# Mutating an antibody against a heavy-metal-associated domain

The target is a heavy-metal-associated domain-containing protein from Labilithrix sp.

Target sequence: MTTKATVLEVEGMTCSACVRHVEHALRGVEGIEKLDVKIGKVRVEHDATKATPERLIAAIADAGYESRPET

Starting antibody Fv, each chain numbered sequentially: VH: QVQLPESGPRLVKPSETLSLTCSVSGESISSSSYEGTWIRQHPGKGLEWIGNINKDGDTFYSPSLKTRLTISIDTSKNQFYLRLNSATAADTAVYYCARLDIYKDSSSNHYDGMLVWGQGTTVTVSS VL: DIVMTQSPLSLPVTPGEPASISCRSSQSVLLSNGNNYLDWYLQKPGQSPQLLIYLASNRASGVPDRFSGSGSGTYFTLKISRVEAEDVGVYYCMQGFQDPLTFGQGTKVEIK

Modelled complex:
């Protein structure tokens, strides 16, 4: 079992309310151990077998924000 | 069961710092989705949002107050704080703290709102 | 800033009558996930505000089913199907869509 740290860049986050919207979306994903959401950026420590980077991006997209892994 | 009593001096002189404490009981402010909120209500008027703080100390301030405003948190005391510098008579109000919840009532419904409020404390700024 | 405008500002009612309060936002509070970040609060005389409705239409825990919320985008309505004496107070809408969080001016509901 390997805990992975993933950093996503998130487009369209313009204020603290947007941070809450993204955090809400990610809290619905199983396998997240630690979550840090800031304007434009999300850092997740996760069980990558449950909460894959693709699932994280999809959850953020469901809240209306495009995201991608930071280089 | 969760309670958020506000405390601090009820009378503040002009130019001094308005300083309030929100003491949280019945839950831990270290919980992962916790966000504390300060709101005020001027005499005979409506509600005004002041700012928020999360468990990590990240703050979000009303632009109109930002230059005078500090919100801080002490998770070991289960408290968060409001400091408003250079007080004027315009700062006279009832001050509330509240919990801004992203989650969930007893039936596990998720919502975004100020579910729990303190009882409010009146602060008068006067000579 | 999103300006929230309530109507009416004063609403005298007879017990057992319906009541309706509108809230209009200066820009949409609808997020692309389909949620309207619009809450309703009641402040009873001498009390702190209490949450009634979140996300435009969901009743908070313990709120009687005579309260209902509706609307989307920029126009929202709170309805009380049959007003009771305990429902008197000032009703506020609030948007949680963007900072700064903003409230309507309030609607005072009172028994006439």
């Amino acid at each position: 079992m390997t805990t992975k740290a993933t950093v996503l860049e998130v487009e369209g986050m313009t204020c603290s309310a947007c941070v809450r919207h993204v955090e809400h979306a990610l809290r619905g994903v199983e396998g997240i151990e630690k979550l840090d959401v800031k304007i434009g950026k999300v850092r997740v420590e996760h069980d990558a077998t449950k909460a894959t980077p693709e699932r994280l991006i999809a959850a953020i997209a469901d809240a209306g924000y495009e995201s991608r892994p930071e280089t | 069961q969760v309670q958020l009593p506000e405390s601090g001096p009820r009378l503040v002189k002009p130019s001094e710092t308005l300083s309030l404490t929100c003491s949280v009981s019945g839950e831990s402010i270290s919980s992962s989705s916790y966000e504390g909120t300060w709101i005020r209500q001027h005499p005979g008027k409506g509600l005004e949002w002041i700012g928020n703080i999360n468990k990590d100390g990240d703050t979000f301030y009303s632009p109109s107050l930002k230059t005078r405003l500090t919100i801080s948190i002490d998770t070991s005391k289960n408290q968060f704080y409001l400091r408003l510098n250079s007080a004027t008579a315009a700062d006279t109000a009832v001050y509330y703290c509240a919990r801004l919840d992203i989650y969930k009532d007893s039936s596990s419904n998720h919502y975004d709102g100020m579910l729990v409020w303190g009882q409010g404390t009146t602060v008068t700024v006067s000579s | 800033d999103i300006v929230m405008t309530q109507s009416p500002l004063s609403l005298p009612v007879t017990p057992g009558e319906p009541a309706s309060i509108s809230c209009r936002s200066s820009q949409s509070v609808l997020l692309s996930n389909g949620n309207n970040y619009l809450d309703w609060y009641l402040q009873k005389p001498g009390q702190s505000p209490q949450l009634l409705i979140y996300l435009a239409s969901n009743r908070a825990s313990g709120v009687p089913d005579r309260f209902s919320g509706s609307g989307s985008g920029t126009y929202f309505t709170l309805k009380i199907s049959r007003v009771e004496a305990e429902d008197v107070g000032v009703y506020y809408c609030m948007q949680g869509f963007q900072d700064p969080l903003t409230f309507g001016q309030g609607t005072k509901v009172e028994i006439k």

Every structure and binding effect here is computed, not measured.

## H:S33R/L:D99E

H: and L: mark the antibody's heavy and light chains, and unprefixed residues are the target's. H:Ser33 grazes Glu23 and Arg27. L:Asp99 sits against Cys15 and hydrogen-bonds to Ser16 and the backbone of Ser16 and Ala17. Would this candidate bind less well than the starting design?

Result: Yes, less well, the prediction says. No reliable pose emerges. Glutamate keeps the charge but may overshoot those backbone partners, though the arginine could also be responsible.

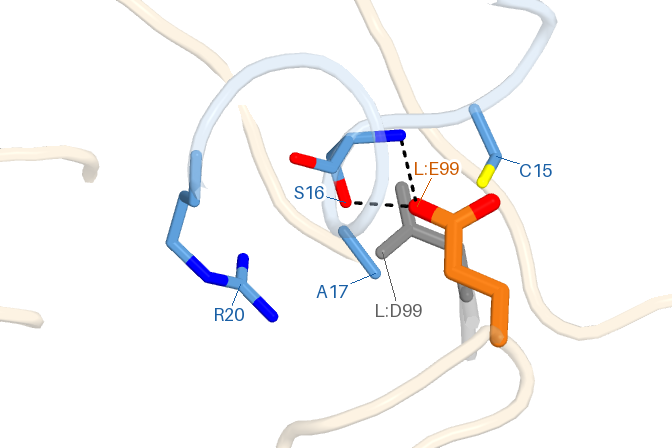
L:D99E beside Cys15, Ser16, Ala17 and Arg20, with the old side chain gray, the new one orange and target residues blue. Here and below, any dashes link polar atoms that lie close in one sampled model; some don't hold up in repeat predictions, and the text doesn't count them.

## H:I102P/L:D99N

H:Ile102 rests on Arg20 and Glu23, while L:Asp99 holds Ser16 and Ala17. Is this candidate a poorer binder than the current lead?

Result: Yes, a poorer binder by prediction, with an uncertain pose. Asparagine lacks aspartate's charge, and proline could distort CDR-H3.

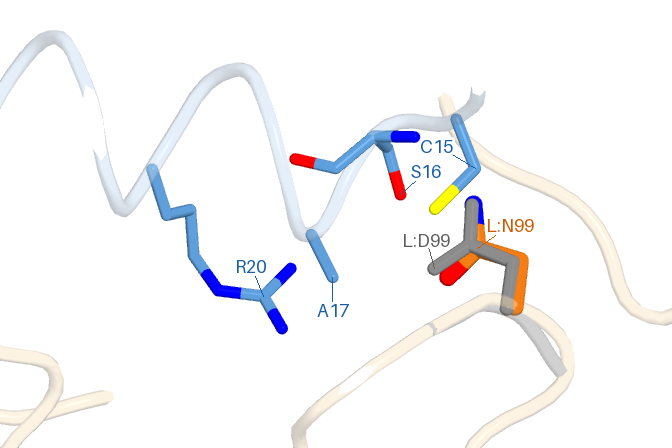
L:D99N laid onto the earlier pose, near Cys15, Ser16, Ala17 and Arg20.

## H:F60Q/L:Y37D

H:Phe60 lies against Ser16, and L:Tyr37 against His21. Are these mutations predicted to strengthen or weaken binding?

Result: They are predicted to weaken it greatly. The pose is unresolved, but trading both rings for polar groups probably removes useful contact surface.

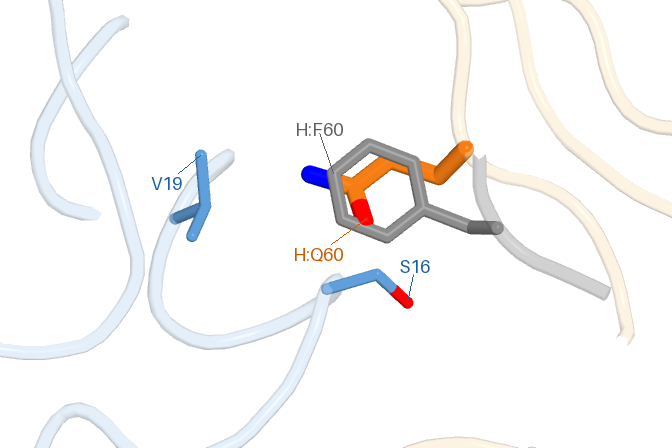
H:F60Q near Ser16 and Val19.

## L:Y37F/L:D99N

L:Tyr37, next to His21, loses only its hydroxyl, and L:Asp99, at Ser16 and Ala17, loses its charge. Is the antibody a worse binder afterward?

Result: Yes, it is expected to bind worse. Without a dependable pose, it is unclear which of these modest changes matters.

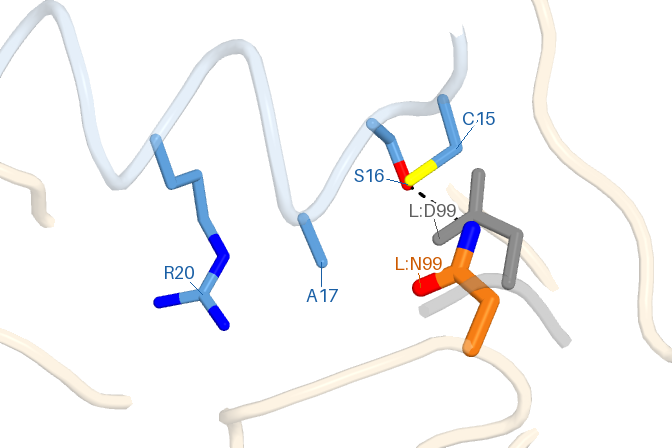
L:D99N near Cys15, Ser16, Ala17 and Arg20.

## H:S33A/L:L31R

H:Ser33 skims Glu23 and Arg27, and L:Leu31 nestles against His21 and Ala63. Can I order this candidate without worrying about losing binding?

Result: Yes, predicted binding holds about steady. H:Ala33 makes no lasting contact, while L:Arg31 reaches Gly64 and hydrogen-bonds to Tyr65. The salt bridge from H:Asp58 to Lys38 and L:Asp99's bond to the Ser16 backbone disappear, so gains and losses may cancel. The starting design remains the lead.

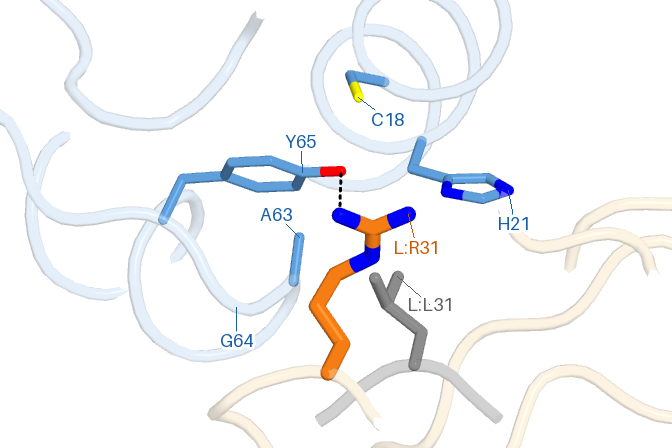
L:L31R among Cys18, His21, Ala63, Gly64 and Tyr65.

## H:S32F/L:D99L

H:Ser32 brushes Glu23 and Arg27, while L:Asp99 hydrogen-bonds to Ser16 and Ala17. Would this candidate bind less well than the current lead?

Result: Yes, far less well in the prediction, and no pose is trustworthy. Leucine's side chain cannot accept hydrogen bonds, and phenylalanine may also crowd CDR-H1.

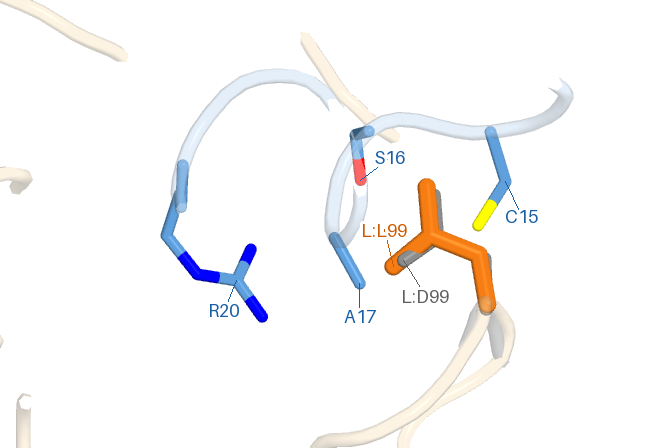
L:D99L laid onto the earlier pose, near Cys15, Ser16, Ala17 and Arg20.

## H:D58W/L:G96W

H:Asp58 forms a salt bridge with Lys38, and the L:Gly96 backbone hydrogen-bonds to His21. Is this candidate a poorer binder?

Result: Yes, it is modelled as poorer, with no settled pose. One tryptophan removes a charge pair, and the other may not fit where glycine sat.

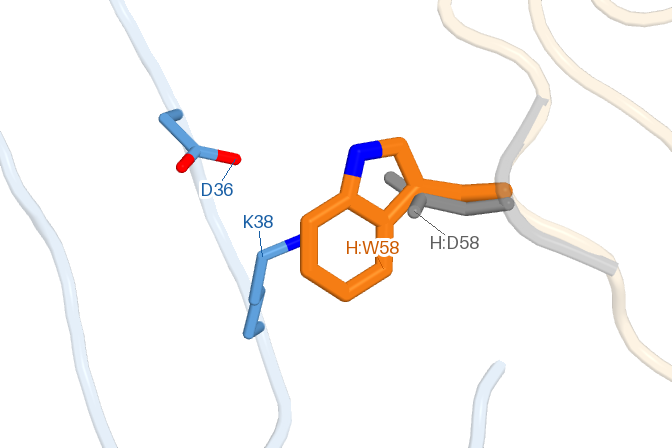
H:D58W laid onto the earlier pose, near Asp36 and Lys38.

## H:E35Y/H:H110F

H:Glu35 only just reaches Arg20, as H:His110 does His24. Are these mutations predicted to strengthen or weaken binding?

Result: They are predicted to strengthen it, and this becomes the current lead. H:Tyr35 lies against Arg20 and hydrogen-bonds to Glu23, while H:Phe110 covers His24 and Arg27. Flat rings suit arginine and histidine side chains, which plausibly explains the gain, though neither mutation is tested alone.

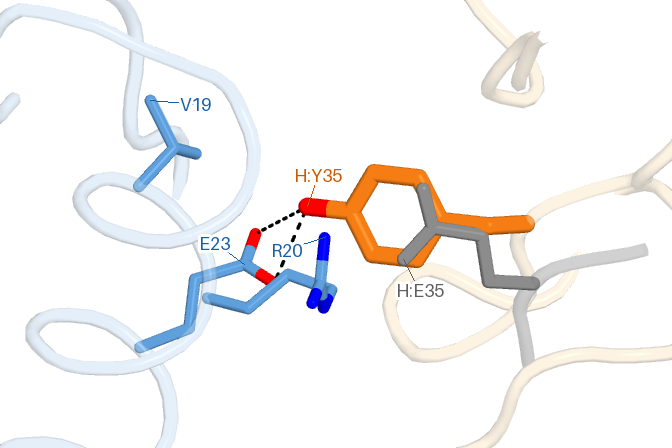
H:E35Y near Val19, Arg20 and Glu23.

## H:S33G/L:G96S

In the current lead, H:Ser33 grazes Arg27 and the L:Gly96 backbone hydrogen-bonds to Arg20. Is the antibody a worse binder after these mutations?

Result: No, it is predicted to bind better, and both carry forward. H:Gly33 lightly touches Arg20, Glu23 and Arg27. L:Ser96 skims Ala17 and His21, without the bond to Arg20. These contacts do not explain the gain.

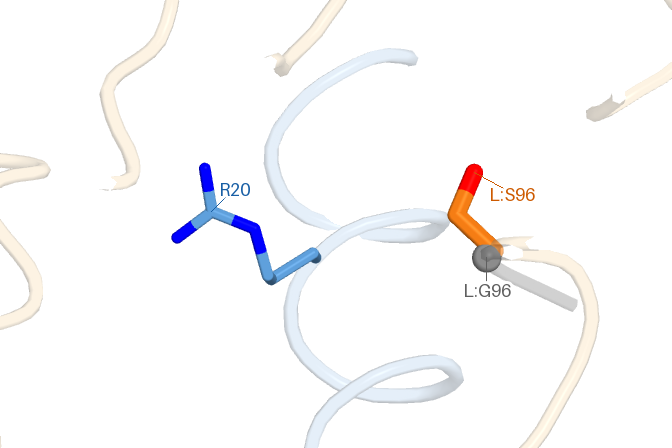
L:G96S near Arg20.

## L:F97S

L:Phe97 hydrogen-bonds to His21 through its backbone. Can I order this mutation without worrying about losing binding?

Result: No, predicted binding drops. L:Ser97 only brushes Ala17 and His21, H:Asp112 loses its contact with His24, and L:Leu31 parts from Ala63. The ring may support the surrounding loops, even though its residue meets the target through the backbone.

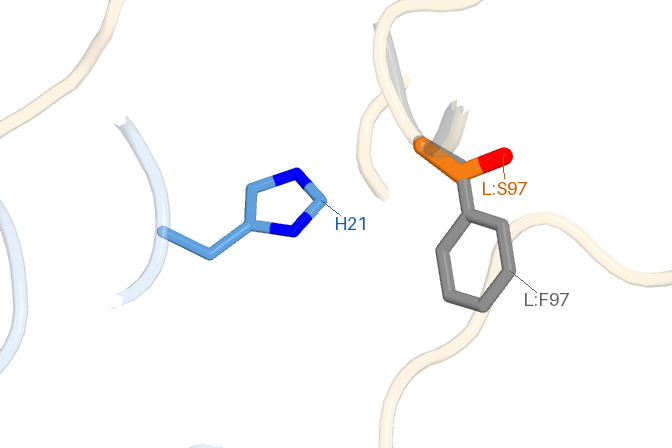
L:F97S near His21.

## H:G33Y/H:D58T

H:Gly33 sits at the fringe of Arg20, Glu23 and Arg27, and H:Asp58 pairs with Lys38. Would this candidate bind less well than the current lead?

Result: Yes, less well by prediction. H:Tyr33 leans on Arg27, but H:Ser32 loses its hydrogen bond to that arginine, and H:Thr58 finds no stable partner. The new ring contact apparently does not repay the lost polar ones.

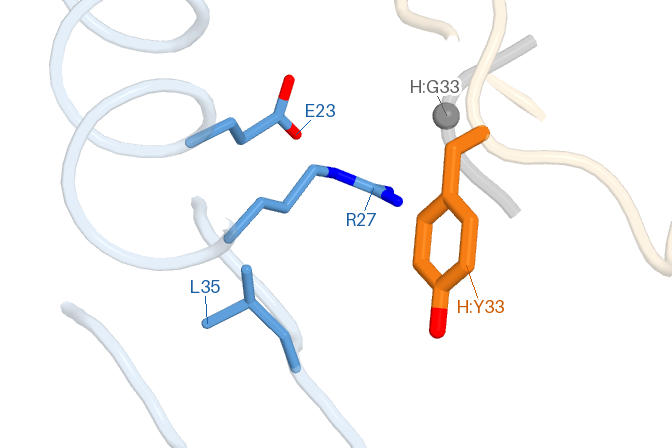
H:G33Y near Glu23, Arg27 and Leu35.

## L:L31H

L:Leu31 fits against His21 and Ala63. Is the histidine candidate a poorer binder?

Result: Yes, a much poorer one in the model. L:His31 instead touches and hydrogen-bonds to Tyr65. Across the interface, H:Tyr35 regains a bond to Glu23, but H:Phe110 leaves Arg27 and H:Asp112 loses close contact with Arg20 and His24. The rigid, polar ring may change how the whole antibody sits.

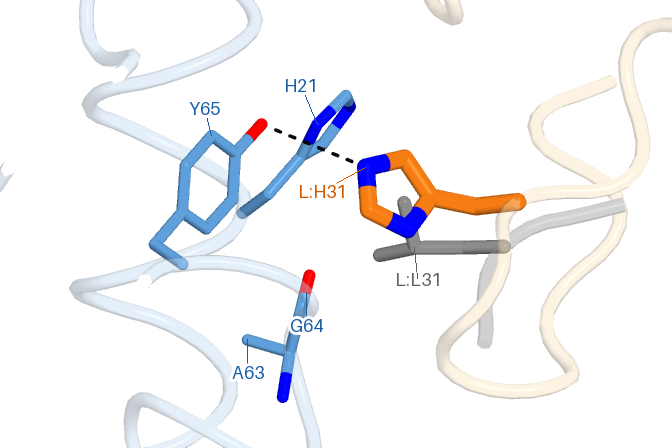
L:L31H among His21, Ala63, Gly64 and Tyr65.

## L:Q98I

L:Gln98 makes glancing contact with Cys15 and Ala17. Is isoleucine predicted to strengthen or weaken binding?

Result: It is predicted to strengthen it, giving a new lead. L:Ile98 touches the same residues just as lightly, so the contacts offer no explanation. A branched side chain might steady the loop beside L:Asp99.

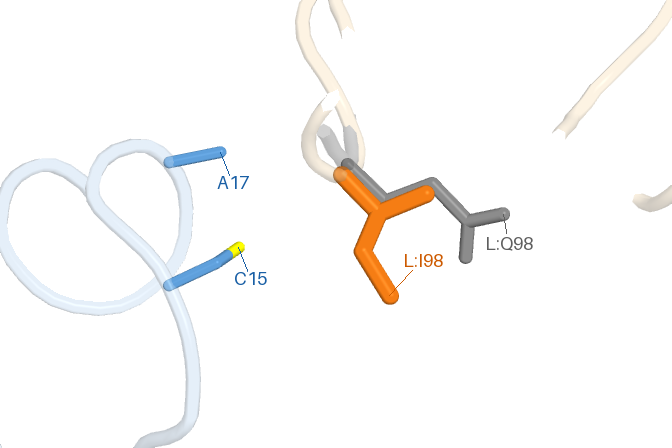
L:Q98I near Cys15 and Ala17.

## L:L31H/L:F97S

L:Leu31 contacts His21 and Ala63, and the L:Phe97 backbone bonds to His21. Is the antibody a worse binder with both replaced?

Result: Yes, it is expected to bind far worse. L:His31 hydrogen-bonds to His21, Tyr65 and the Ala63 backbone, and L:Asn33 and L:Ser96 add bonds too. However, L:Ser97 loses its bond to His21, and L:Ser32 releases the backbone of Asp62, Ala63 and Gly64. Each mutation was already unfavorable alone, and the new bonds do not appear to compensate.

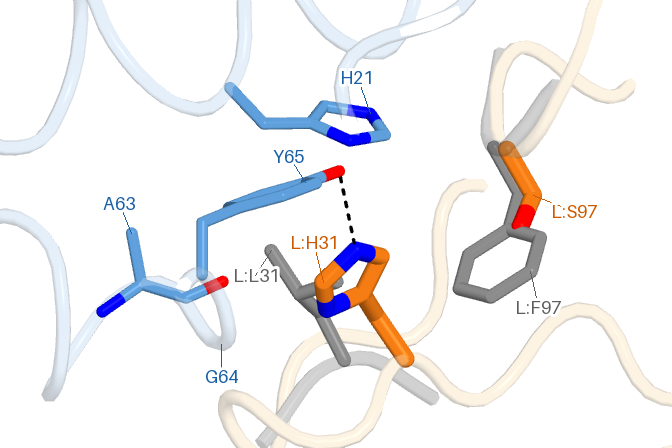
L:L31H/L:F97S near His21, Ala63, Gly64 and Tyr65.

## H:D56A/L:F97S

H:Asp56 forms a salt bridge with Lys38 but lies near the like-charged Asp36. The L:Phe97 backbone holds His21. Can I order this candidate without worrying about losing binding?

Result: No, predicted binding falls sharply. H:Ala56 has no consistent contact. L:Ser97 keeps the backbone bond, yet L:Leu31 again leaves Ala63. The drop exceeds that of L:F97S alone on an earlier lead, hinting that the salt bridge outweighs the repulsion.

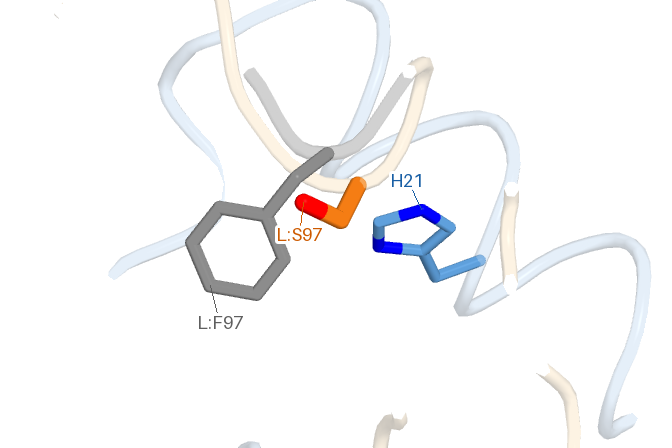
L:F97S near His21.

## H:S32G/L:L31H

H:Ser32 hydrogen-bonds to Arg27, and L:Leu31 rests on His21 and Ala63. Would this candidate bind less well than the current lead?

Result: Yes, far less well, as computed. H:Gly32 merely grazes Arg27, L:His31 turns to Tyr65, and L:Ser32 again loses its hold on the backbone from Asp62 to Gly64. L:L31H alone caused a large drop, so the glycine's share is unclear.

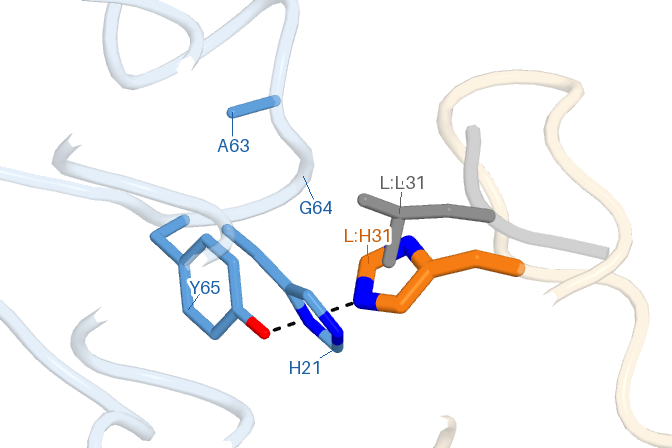
L:L31H near His21, Ala63, Gly64 and Tyr65.

## L:L31H/L:N33K

L:Leu31 meets His21 and Ala63, and L:Asn33 shares a backbone-to-backbone hydrogen bond with Asp62. Is this candidate a poorer binder?

Result: Yes, much poorer by prediction. L:His31 keeps leucine's partners and bonds to the Ala63 backbone, while L:Ser32 loses its own bond there. L:Lys33 touches Asp62 without the backbone bond. Histidine seems to unsettle the fit even when it stays in leucine's place.

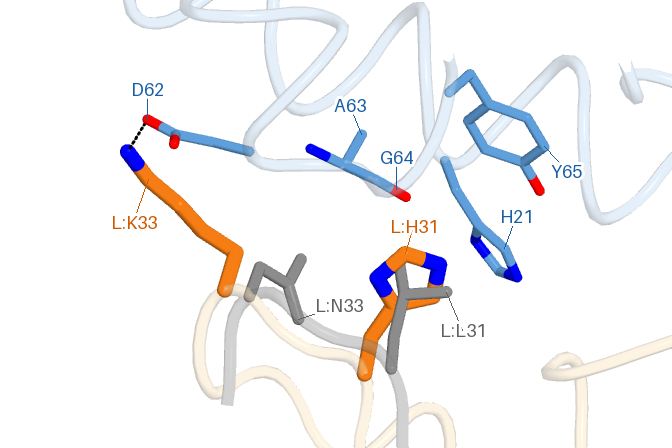
L:L31H/L:N33K near His21, Asp62, Ala63, Gly64 and Tyr65.

## H:F60I/L:Y37F

H:Phe60 covers Cys15, Ser16 and Ile39, and L:Tyr37 lies against His21. Are these mutations predicted to strengthen or weaken binding?

Result: They are predicted to weaken it. The antibody adopts a different pose, in which H:Ile60 has no regular contact and L:Phe37 meets Cys15, Ala17 and His21. Isoleucine may be too short to replace the ring, or the lost hydroxyl may matter.

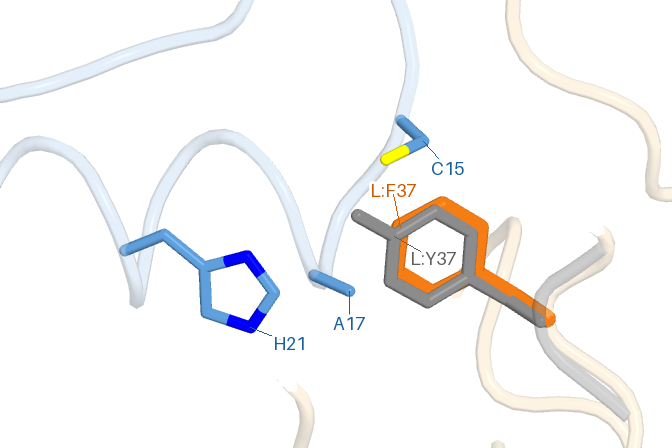
L:Y37F near Cys15, Ala17 and His21, with the old binder laid onto the new pose.

## What this target wants

The best design carries H:S33G/H:E35Y/H:H110F/L:G96S/L:Q98I. It is predicted to bind far better than the start, with moderate confidence in the modelled interface.

Final sequence: VH: QVQLPESGPRLVKPSETLSLTCSVSGESISSSGYYGTWIRQHPGKGLEWIGNINKDGDTFYSPSLKTRLTISIDTSKNQFYLRLNSATAADTAVYYCARLDIYKDSSSNFYDGMLVWGQGTTVTVSS VL: DIVMTQSPLSLPVTPGEPASISCRSSQSVLLSNGNNYLDWYLQKPGQSPQLLIYLASNRASGVPDRFSGSGSGTYFTLKISRVEAEDVGVYYCMQSFIDPLTFGQGTKVEIK

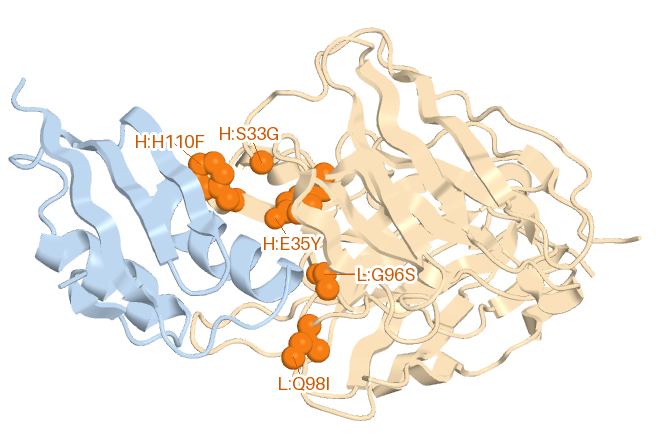
The final complex, with the target pale blue, the binder pale orange and side chains that differ from the start as orange spheres.

Along the helix from Arg20 to Gly28, the predictions favor aromatic rings at H:35 and H:110, alongside H:Leu100 and H:Ile102. H:Asp112 supplies a salt bridge to Arg20, and H:Ser32 a hydrogen bond to Arg27. Small residues appear best at H:33 and L:96.

Around Cys15 and Ser16, they favor isoleucine at L:98 and keeping H:Phe60 and L:Asp99, with H:Asn52 also bonding to Ser16. Lys38 appears to want the negative charges of H:Asp56 and H:Asp58. Near His21, the preferred residues are L:Leu31, L:Tyr37 and L:Phe97, with L:Ser32 and L:Asn33 holding the target backbone from Asp62 to Gly64.

The clearest predicted things to avoid are histidine at L:31 and serine at L:97, each tested alone. Replacing L:Asp99, L:Tyr37, H:Phe60 or the aspartates facing Lys38 also looks costly, though that evidence comes only from paired mutations.